User: What surface of holo-[acyl-carrier-protein] synthase does this antibody Fv cover?

Target: MIVGIGLDVVELSRMEKLLAGPGNDRFVARVLTEQESKRLGSLQLRRRLEFISGRFAAKEAVVKAIGCGIGAVVGFKDIEVLSDKLGKPICSLSEASIKRLGWASDSYKIHIAITHERSLAAATVVIEK

Starting Fv: VH: QVQLQESGPGLVKPSETLSLTCTVSGFSSLITGYHWVRQAPGKGLEWLGVIEAGGNTYYNTPFTSRLTISVDTSKNQFSLKLSSVTAADTAVYYCARSDFMIIDHWGQGTLVTVSS VL: EIVLTQSPDFQSVTPKEKVTITCRASQSISYLLHWYQQKPDQSPKLLIKHATELQSGIPSRFSGSGSGTDFTLTINSLEAEDAATYYCQQNYADPWTFGQGTKLEIK

Predicted structure:
């Protein structure tokens, strides 16, 4: 049964401006998990921007689909988006956040799609339980 | 439409704690910051600090030992506590919201007077 | 911390004239400089972000220029409602700081 749908769109230029200057490193350090940061470290230039923007849009879409307040129940690092062998995004929630949501382990599926256009990154999320 | 409204006592005694709450409509973005900025009478704007989505806080250097900014997302509120106040803390206090690290919305401000 | 020094502190101006306000940073802040307008007894209002980008709803007579350490806010045909105090603000590094302000009055 579908229990939530989320969508988020971010302009790449807006994200690029956010990431300008040394003071904005705190955004990347706060938003990405350790595994996502390892993937980011292998990327350059445009691909870095697309990766960060896509992960941001994905995490926004996840919290919209859940409908919870940001931070206390589900934080940035509770949401992890990695790729399978085919490059398909796979989204998971931390065990701690699942517990805080009151969900049983393996009682849910998160479906996610991420896309990039010239000027945009977008993500859509469907949650089933 | 994002709207912010400060609330709290307008008078605080020296050495006590100044406590303010900001009620926010449109509390939604993962990249949003919630700021406190003050303005002493006839003076300029002074940034006090921010709490970001996820709970991380950043304070202006003179306030690191006295200032606490916190958020209650269930009530769409964030708050300021400034301990050990003196007359120098008399100011209009603004709450403000940033999006993508740009402060783009401000509350109307509330005057707090520190006096015996 | 990064100090922003505005000039002038005060200016009395005639309607329809061009007004220029400067902001100088104590170190390079790239383009991470923003301008706010504060009318008497009102909250600040964002005018310009990232040195040159006009905020939505702000009249086109306002413009910003500069990068690095030297920035300028320009009002190209002053109107009476532009009487206010103007602040520059940087978000390049913590703590975020404001300039001391520039007060414009109408003659």
């Amino acid at each position: 049964m579908i229990v939530g749908i989320g969508l988020d769109v971010v302009e790449l230029s807006r994200m690029e401006k956010l990431l300008a200057g040394p003071g904005n490193d705190r955004f990347v350090a706060r938003v990405l998990t350790e595994q996502e940061s390892k993937r980011l470290g292998s990327l350059q230039l445009r691909r870095r921007l697309e990766f960060i923007s896509g992960r941001f849009a994905a995490k926004e879409a996840v919290v919209k689909a859940i409908g919870c307040g940001i931070g206390a129940v589900v934080g940035f690092k509770d949401i992890e988006v990695l790729s399978d062998k085919l490059g398909k995004p796979i989204c998971s929630l931390s065990e701690a956040s699942i517990k805080r949501l009151g969900w049983a382990s393996d009682s849910y599926k998160i479906h996610i799609a991420i896309t990039h256009e010239r000027s945009l990154a977008a993500a859509t999320v469907v949650i089933e339980k | 439409q994002v709207q912010l409204q400060e609330s709290g006592p307008g008078l605080v005694k020296p050495s006590e704690t100044l406590s303010l709450t900001c009620t926010v409509s449109g509390f939604s973005s993962l990249i949003t910051g919630y700021h406190w900025v003050r303005q002493a009478p006839g003076k300029g704007l002074e940034w006090l600090g921010v709490i970001e989505a996820g709970g991380n806080t950043y304070y202006n250097t003179p306030f690191t030992s006295r200032l606490t900014i916190s958020v209650d997302t269930s009530k769409n509120q964030f708050s300021l506590k400034l301990s050990s106040v003196t007359a120098a803390d008399t100011a209009v206090y603004y709450c403000a919201r940033s999006d993508f690290m740009i402060i783009d919305h401000w509350g109307q401000g509330t005057l707090v007077t520190v006096s015996s | 911390e990064i100090v922003l020094t505005q000039s002038p502190d005060f200016q009395s101006v005639t309607p329809k004239e061009k007004v220029t306000i400067t902001c100088r940073a104590s170190q390079s802040i790239s383009y991470l400089l923003h301008w706010y307008q504060q009318k008497p007894d009102q909250s600040p209002k964002l005018l310009i972000k990232h040195a040159t980008e006009l905020q939505s709803g702000i009249p086109s007579r306002f413009s910003g220029s500069g990068s690095g350490t030297d920035f300028t806010l320009t009002i190209n045909s002053l109107e009476a409602e532009d009487a206010a105090t103007y602040y520059c603000q940087q978000n390049y590094a913590d703590p975020w700081t404001f300039g001391q302000g520039t007060k414009l009055e109408i003659k």

Expert: A largely helical one, where hydrophobic V10, M15, L18, F27 and F56 lie among charged R14, K17, R26, R30 and E60. All structures here are computed, and every effect is a model's assessment of the interface, not a measurement. Binder residues carry HC (heavy chain) or LC (light chain), unlabelled residues are the target's, and numbering is sequential along each chain.

User: What is the expected affinity change for HC E52R with HC M101K?

Expert: HC E52 in CDR-H2 forms a salt bridge with R26, and HC M101 in CDR-H3 rests against L18. A decrease is predicted. The variant cannot be placed reliably, but arginine probably repels R26, and lysine brings charge to a hydrophobic contact.

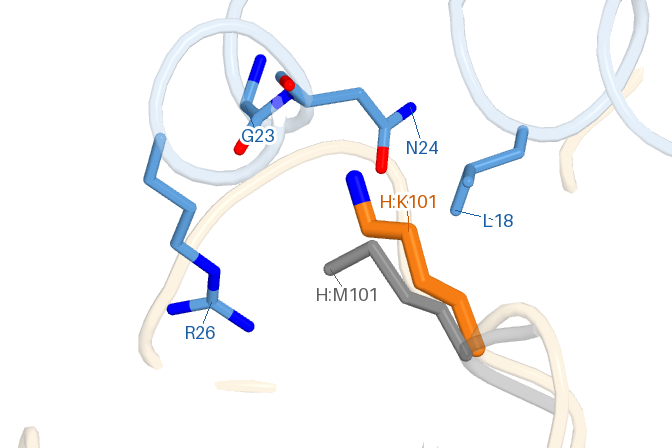
HC M101K is overlaid on the parent pose near L18 and R26, with the old side chain gray, the new one orange and target residues blue. Only one of the repeated predictions is pictured each time, with dashes for its possible hydrogen bonds; a bond that most other predictions lack is treated as absent in the text.

User: I'm considering ordering HC N56I, HC Y58H and LC E53P together. Should that bind better or worse?

Expert: HC N56 touches R30, HC Y58 lies against R26 and hydrogen-bonds to R30, and LC E53 in CDR-L2 pairs with K17. Worse; predicted binding drops. The geometry is uncertain, though all three mutations may deprive basic target residues of partners.

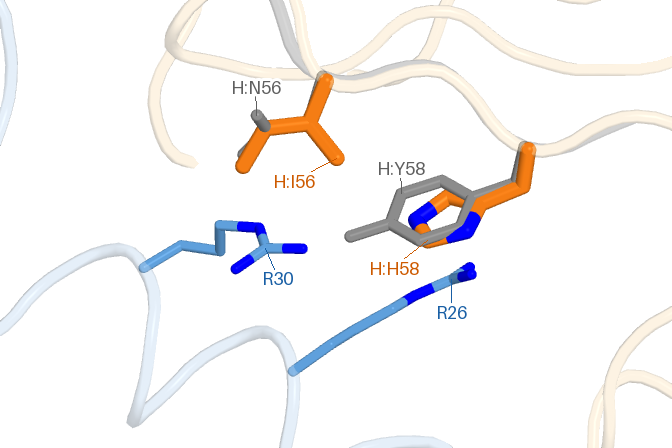
HC Y58H and HC N56I are overlaid on the parent pose beside R26 and R30.

User: Does HC M101Y with LC L32I give better affinity than the parent sequence?

Expert: HC M101 contacts L18, while LC L32 in CDR-L1 grazes K17, A20 and G21. No, modelled affinity is poorer. No dependable structure emerges; perhaps a rigid ring fits less easily than flexible methionine.

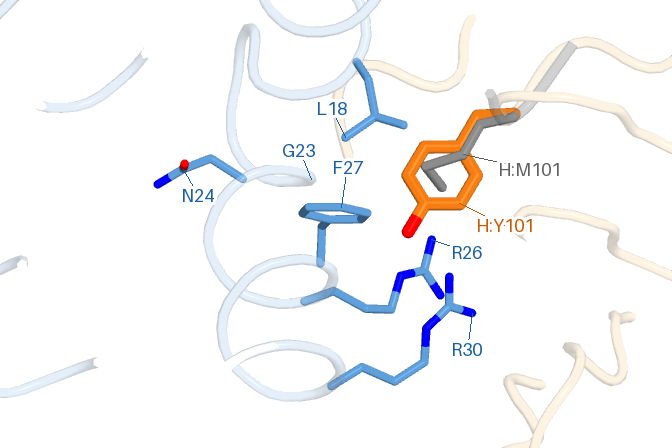
HC M101Y is shown with L18, R26, F27 and R30.

User: What change is expected from LC Y92F alone?

Expert: This CDR-L3 tyrosine sits against P22. Predicted affinity decreases. Only the hydroxyl is removed, which suggests it matters, but the contacts don't explain why.

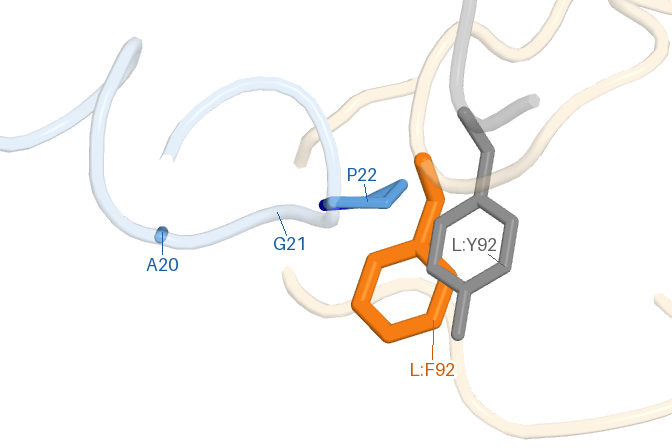
LC Y92F appears beside A20, G21 and P22.

User: Would HC S29R, HC Y58W and HC D99Q together bind better or worse?

Expert: HC S29 in CDR-H1 brushes E60, HC Y58 engages R26 and R30, and HC D99 forms a salt bridge with R14. Worse, by prediction. With no trustworthy pose, I can only suspect the lost hydroxyl or negative charge.

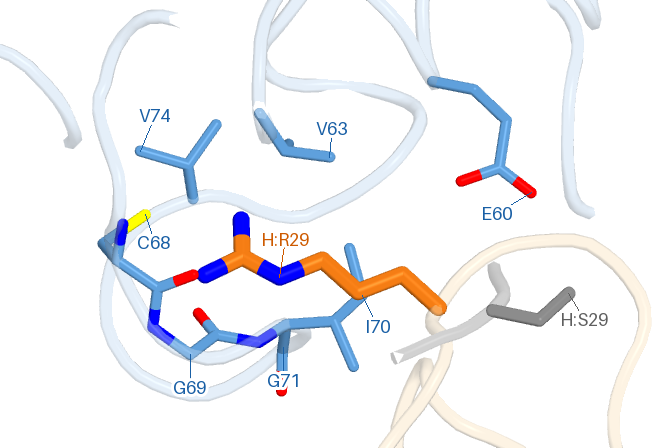
HC S29R is overlaid on the parent pose near E60, V63 and I70.

User: Do HC A53N, LC Y31V and LC L32I improve affinity?

Expert: HC A53 skims I70, LC Y31 leans on K17 and A20, and LC L32 lightly meets that same stretch. No, expected affinity is poorer, so the start remains the parent sequence. The new contacts are unresolved. LC L32I features in two losing rounds, but never alone.

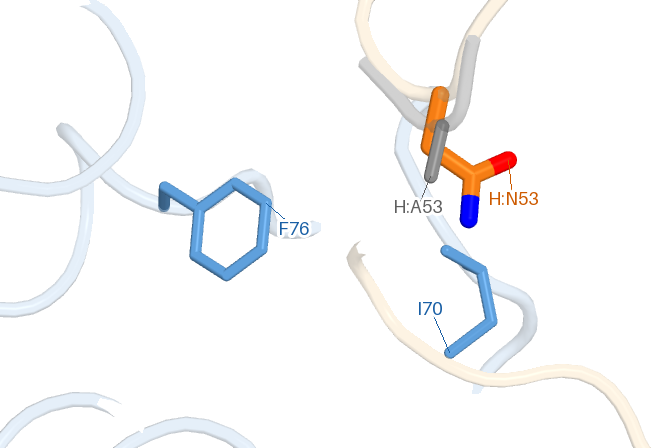
HC A53N is drawn with I70 and F76.

User: How should affinity change with HC G33D, HC A53N and HC F100Y?

Expert: HC G33 has no stable contact, HC A53 skims I70, and HC F100 nestles among V10, R14, M15, L18 and F56. It increases in the prediction, making this the parent sequence.

The binder shifts. HC D33 forms a salt bridge with R30, HC N53 grazes R30, G71 and A72, and HC Y100 retains R14, L18 and F56. HC L30 gains G75 and a backbone hydrogen bond to R30, HC F27 reaches K64, and HC D99 loses its bridge to R14. The new charge pair plausibly helps, though this round isolates no mutation.

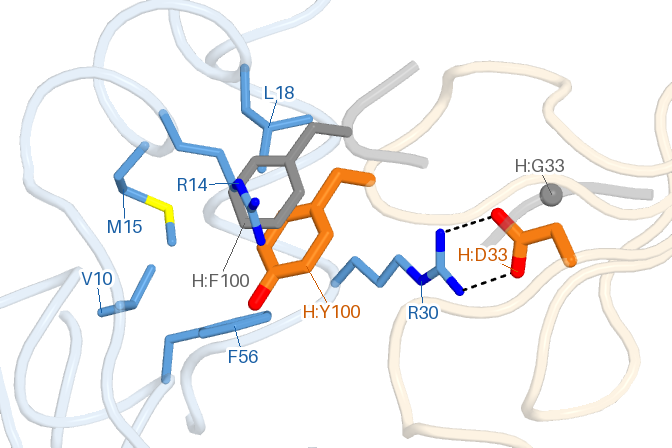
HC F100Y and HC G33D are shown with R14, L18, R30 and F56.

User: If I order HC E52D, should I expect better or worse binding?

Expert: HC E52 now lies against R30 in a salt bridge. Worse; computed binding drops. Aspartate keeps that bridge, but HC F27 loses K64, HC L30 loses G75, and HC S29 loses a hydrogen bond to E60. The shorter side chain may pull the binder out of position to reach R30.

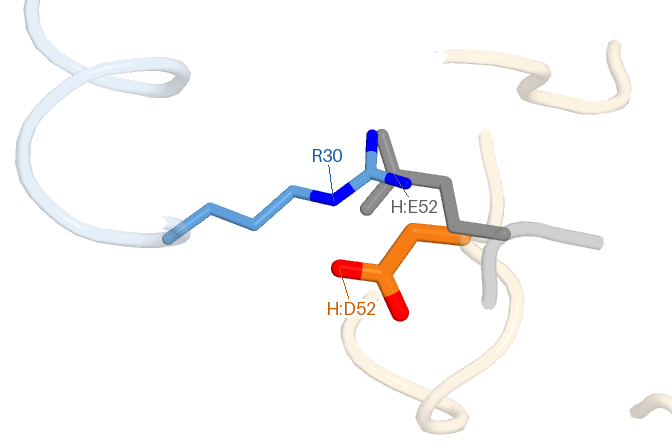
HC E52D appears beside R30.

User: Does combining HC S28Y, HC E52D and HC M101L give better affinity?

Expert: HC S28 brushes the C68 to I70 loop, HC E52 pairs with R30, and HC M101 touches L18. No, predicted affinity is far poorer, and the pose is uncertain. The drop exceeds that for HC E52D alone, suggesting a further cost from one or both companions.

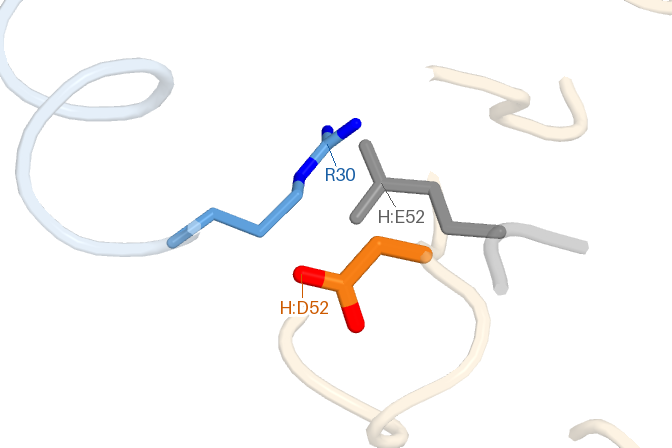
HC E52D is drawn with R30.

User: What is the expected change for HC S29R by itself?

Expert: HC S29 hydrogen-bonds to E60. A large increase in affinity is predicted, and the mutation is carried forward. Arginine lies along E60 and forms a salt bridge with D8. Its reach and charge seem to suit this acidic patch, despite nearby K64. The earlier losing round containing it had other mutations and a different parent sequence, either of which could mask a benefit.

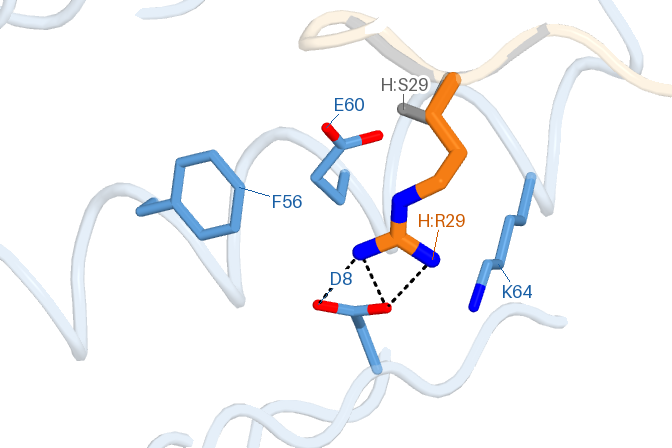
HC S29R is shown with D8, F56, E60 and K64.

User: Is binding better or worse with HC S28R, HC D33W and HC N53H?

Expert: HC S28 skims C68 to I70, HC D33 pairs with R30, and HC N53 grazes R30, G71 and A72. Much worse, as modelled. HC R28 finds no steady partner, HC W33 presses against F27, R30, F56 and F76, and HC H53 touches G75 and hydrogen-bonds to the G71 and V74 backbone. However, R30 loses its bridge to HC D33 and its hydrogen bond to HC L30. Added packing apparently cannot replace those polar links.

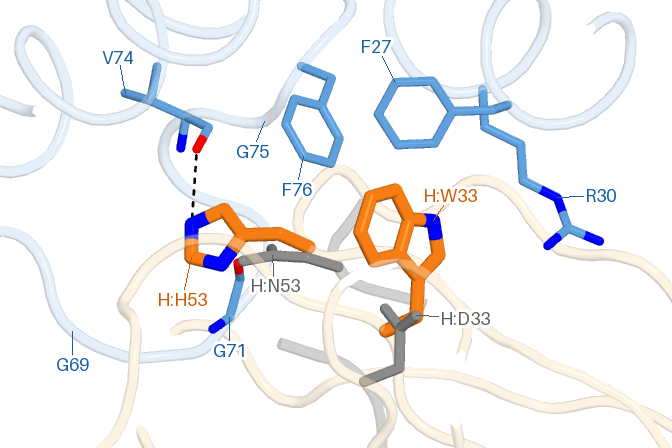
HC N53H and HC D33W appear with F27, R30, G71, V74 and F76.

User: Does HC E52W with HC N53Q improve affinity?

Expert: HC E52 bridges both R26 and R30 in this parent sequence, while HC N53 lightly meets R30, G71 and A72. No, computed affinity is far poorer. The variant has no reliable placement, but tryptophan cannot form those salt bridges, a likely cost.

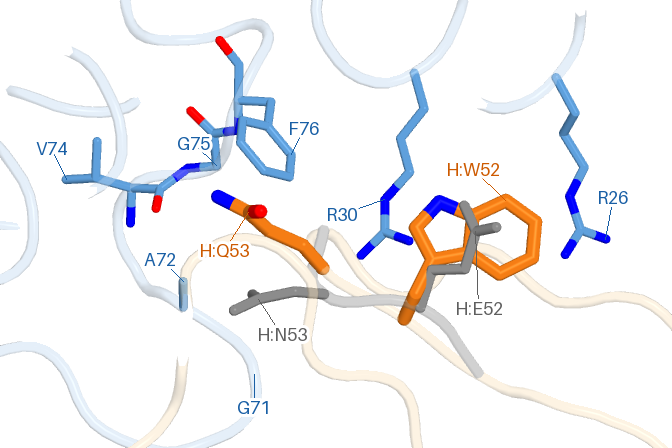
HC N53Q and HC E52W are overlaid on the parent pose near R26, R30, G71 and A72.

User: What should HC Y100F with LC Y31V do to affinity?

Expert: HC Y100 contacts R14, L18 and F56, and LC Y31 now has no consistent partner. The prediction is an increase, and both mutations join the parent sequence. The restored phenylalanine regains V10 and M15, LC V31 meets K17, and HC M101 adds F27, while HC F27 leaves K64. This hydrophobic patch may prefer a ring without a hydroxyl, though the valine could also contribute.

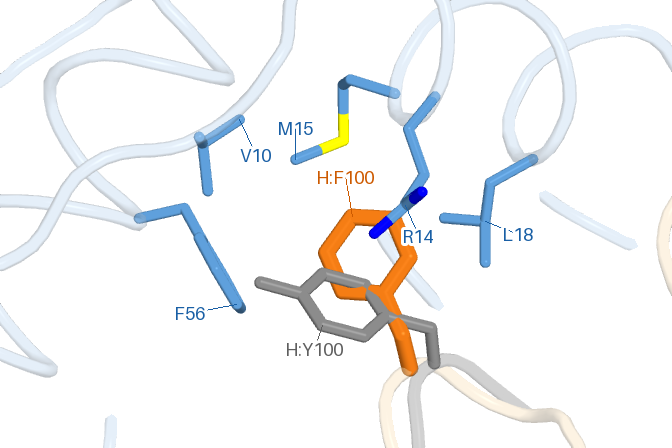
HC Y100F is shown among V10, R14, M15, L18 and F56.

User: I'm weighing HC R29S with HC I31L. Better or worse?

Expert: HC R29 engages D8 and E60. HC I31 sits against F27, F56 and F76, with a backbone hydrogen bond to E60. Far worse; predicted binding drops sharply. Serine loses D8 and scarcely reaches E60, while leucine keeps the aromatic contacts without the hydrogen bond. HC N53 also loses A72, and HC T73 its hydrogen bond to I70. Weaker anchoring at the acidic patch probably contributes.

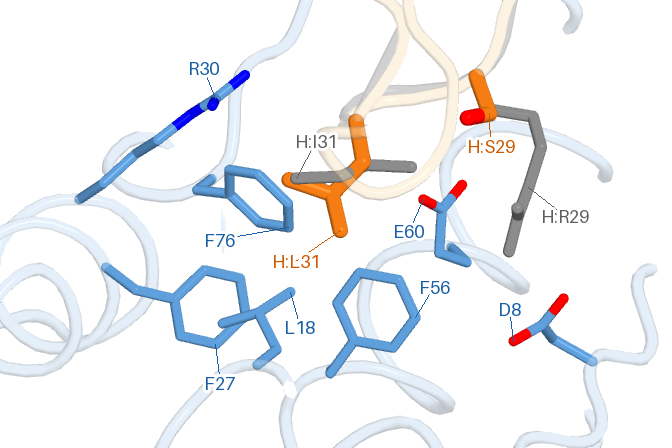
HC I31L and HC R29S are drawn with D8, F27, F56, E60 and F76.

User: Does HC R29S with HC M101Y beat the parent sequence?

Expert: HC R29 holds D8 and E60, and HC M101 touches L18 and F27. No, expected affinity is poorer. Tyrosine keeps both contacts and hydrogen-bonds to R30, but the D8 bridge disappears again, the likeliest cause given the effect of HC S29R alone.

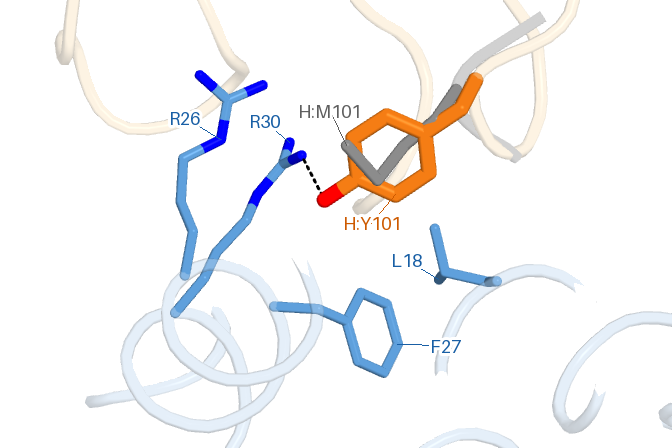
HC M101Y appears with L18, R26, F27 and R30.

User: Which variant ranks highest overall, and what does this target want from a binder?

Expert: The top design carries HC S29R, HC G33D, HC A53N and LC Y31V. It is predicted to bind far better than the start, with a confidently modelled interface.

Its sequence: VH: QVQLQESGPGLVKPSETLSLTCTVSGFSRLITDYHWVRQAPGKGLEWLGVIENGGNTYYNTPFTSRLTISVDTSKNQFSLKLSSVTAADTAVYYCARSDFMIIDHWGQGTLVTVSS VL: EIVLTQSPDFQSVTPKEKVTITCRASQSISVLLHWYQQKPDQSPKLLIKHATELQSGIPSRFSGSGSGTDFTLTINSLEAEDAATYYCQQNYADPWTFGQGTKLEIK

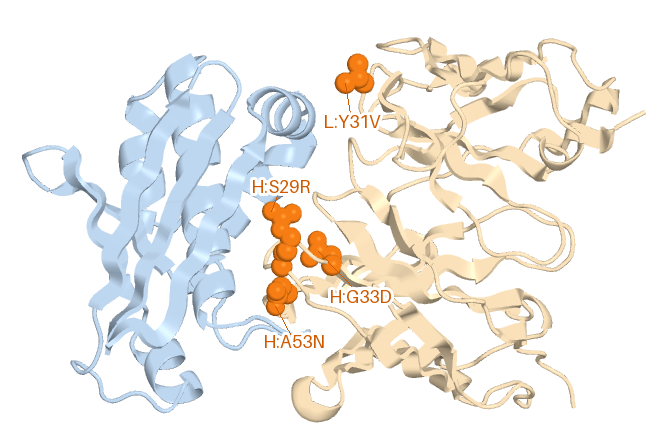
The whole complex shows the target in pale blue and the binder in pale orange, with side chains that differ from the start as orange spheres.

The predictions favor complementary charges around a hydrophobic core. Arginine at HC 29, reaching D8, has the clearest support. Acidic HC D33, HC E52 and LC D94 meet R26 and R30, with glutamate preferred over aspartate at HC 52.

Nonpolar HC I31, HC F100 and HC M101 cover the patch around L18, F27 and F56, while HC L30 lies against K59, E60, V63 and F76. At the edges, HC N53 hydrogen-bonds to the A72 backbone, HC framework residues surround I70, LC V31 and LC H50 touch K17, and tyrosine outranks phenylalanine at LC 92, beside P22.

The predictions argue against removing or reversing the charges facing D8, R26 and R30, and against trading them for bulky aromatics, even where that adds packing.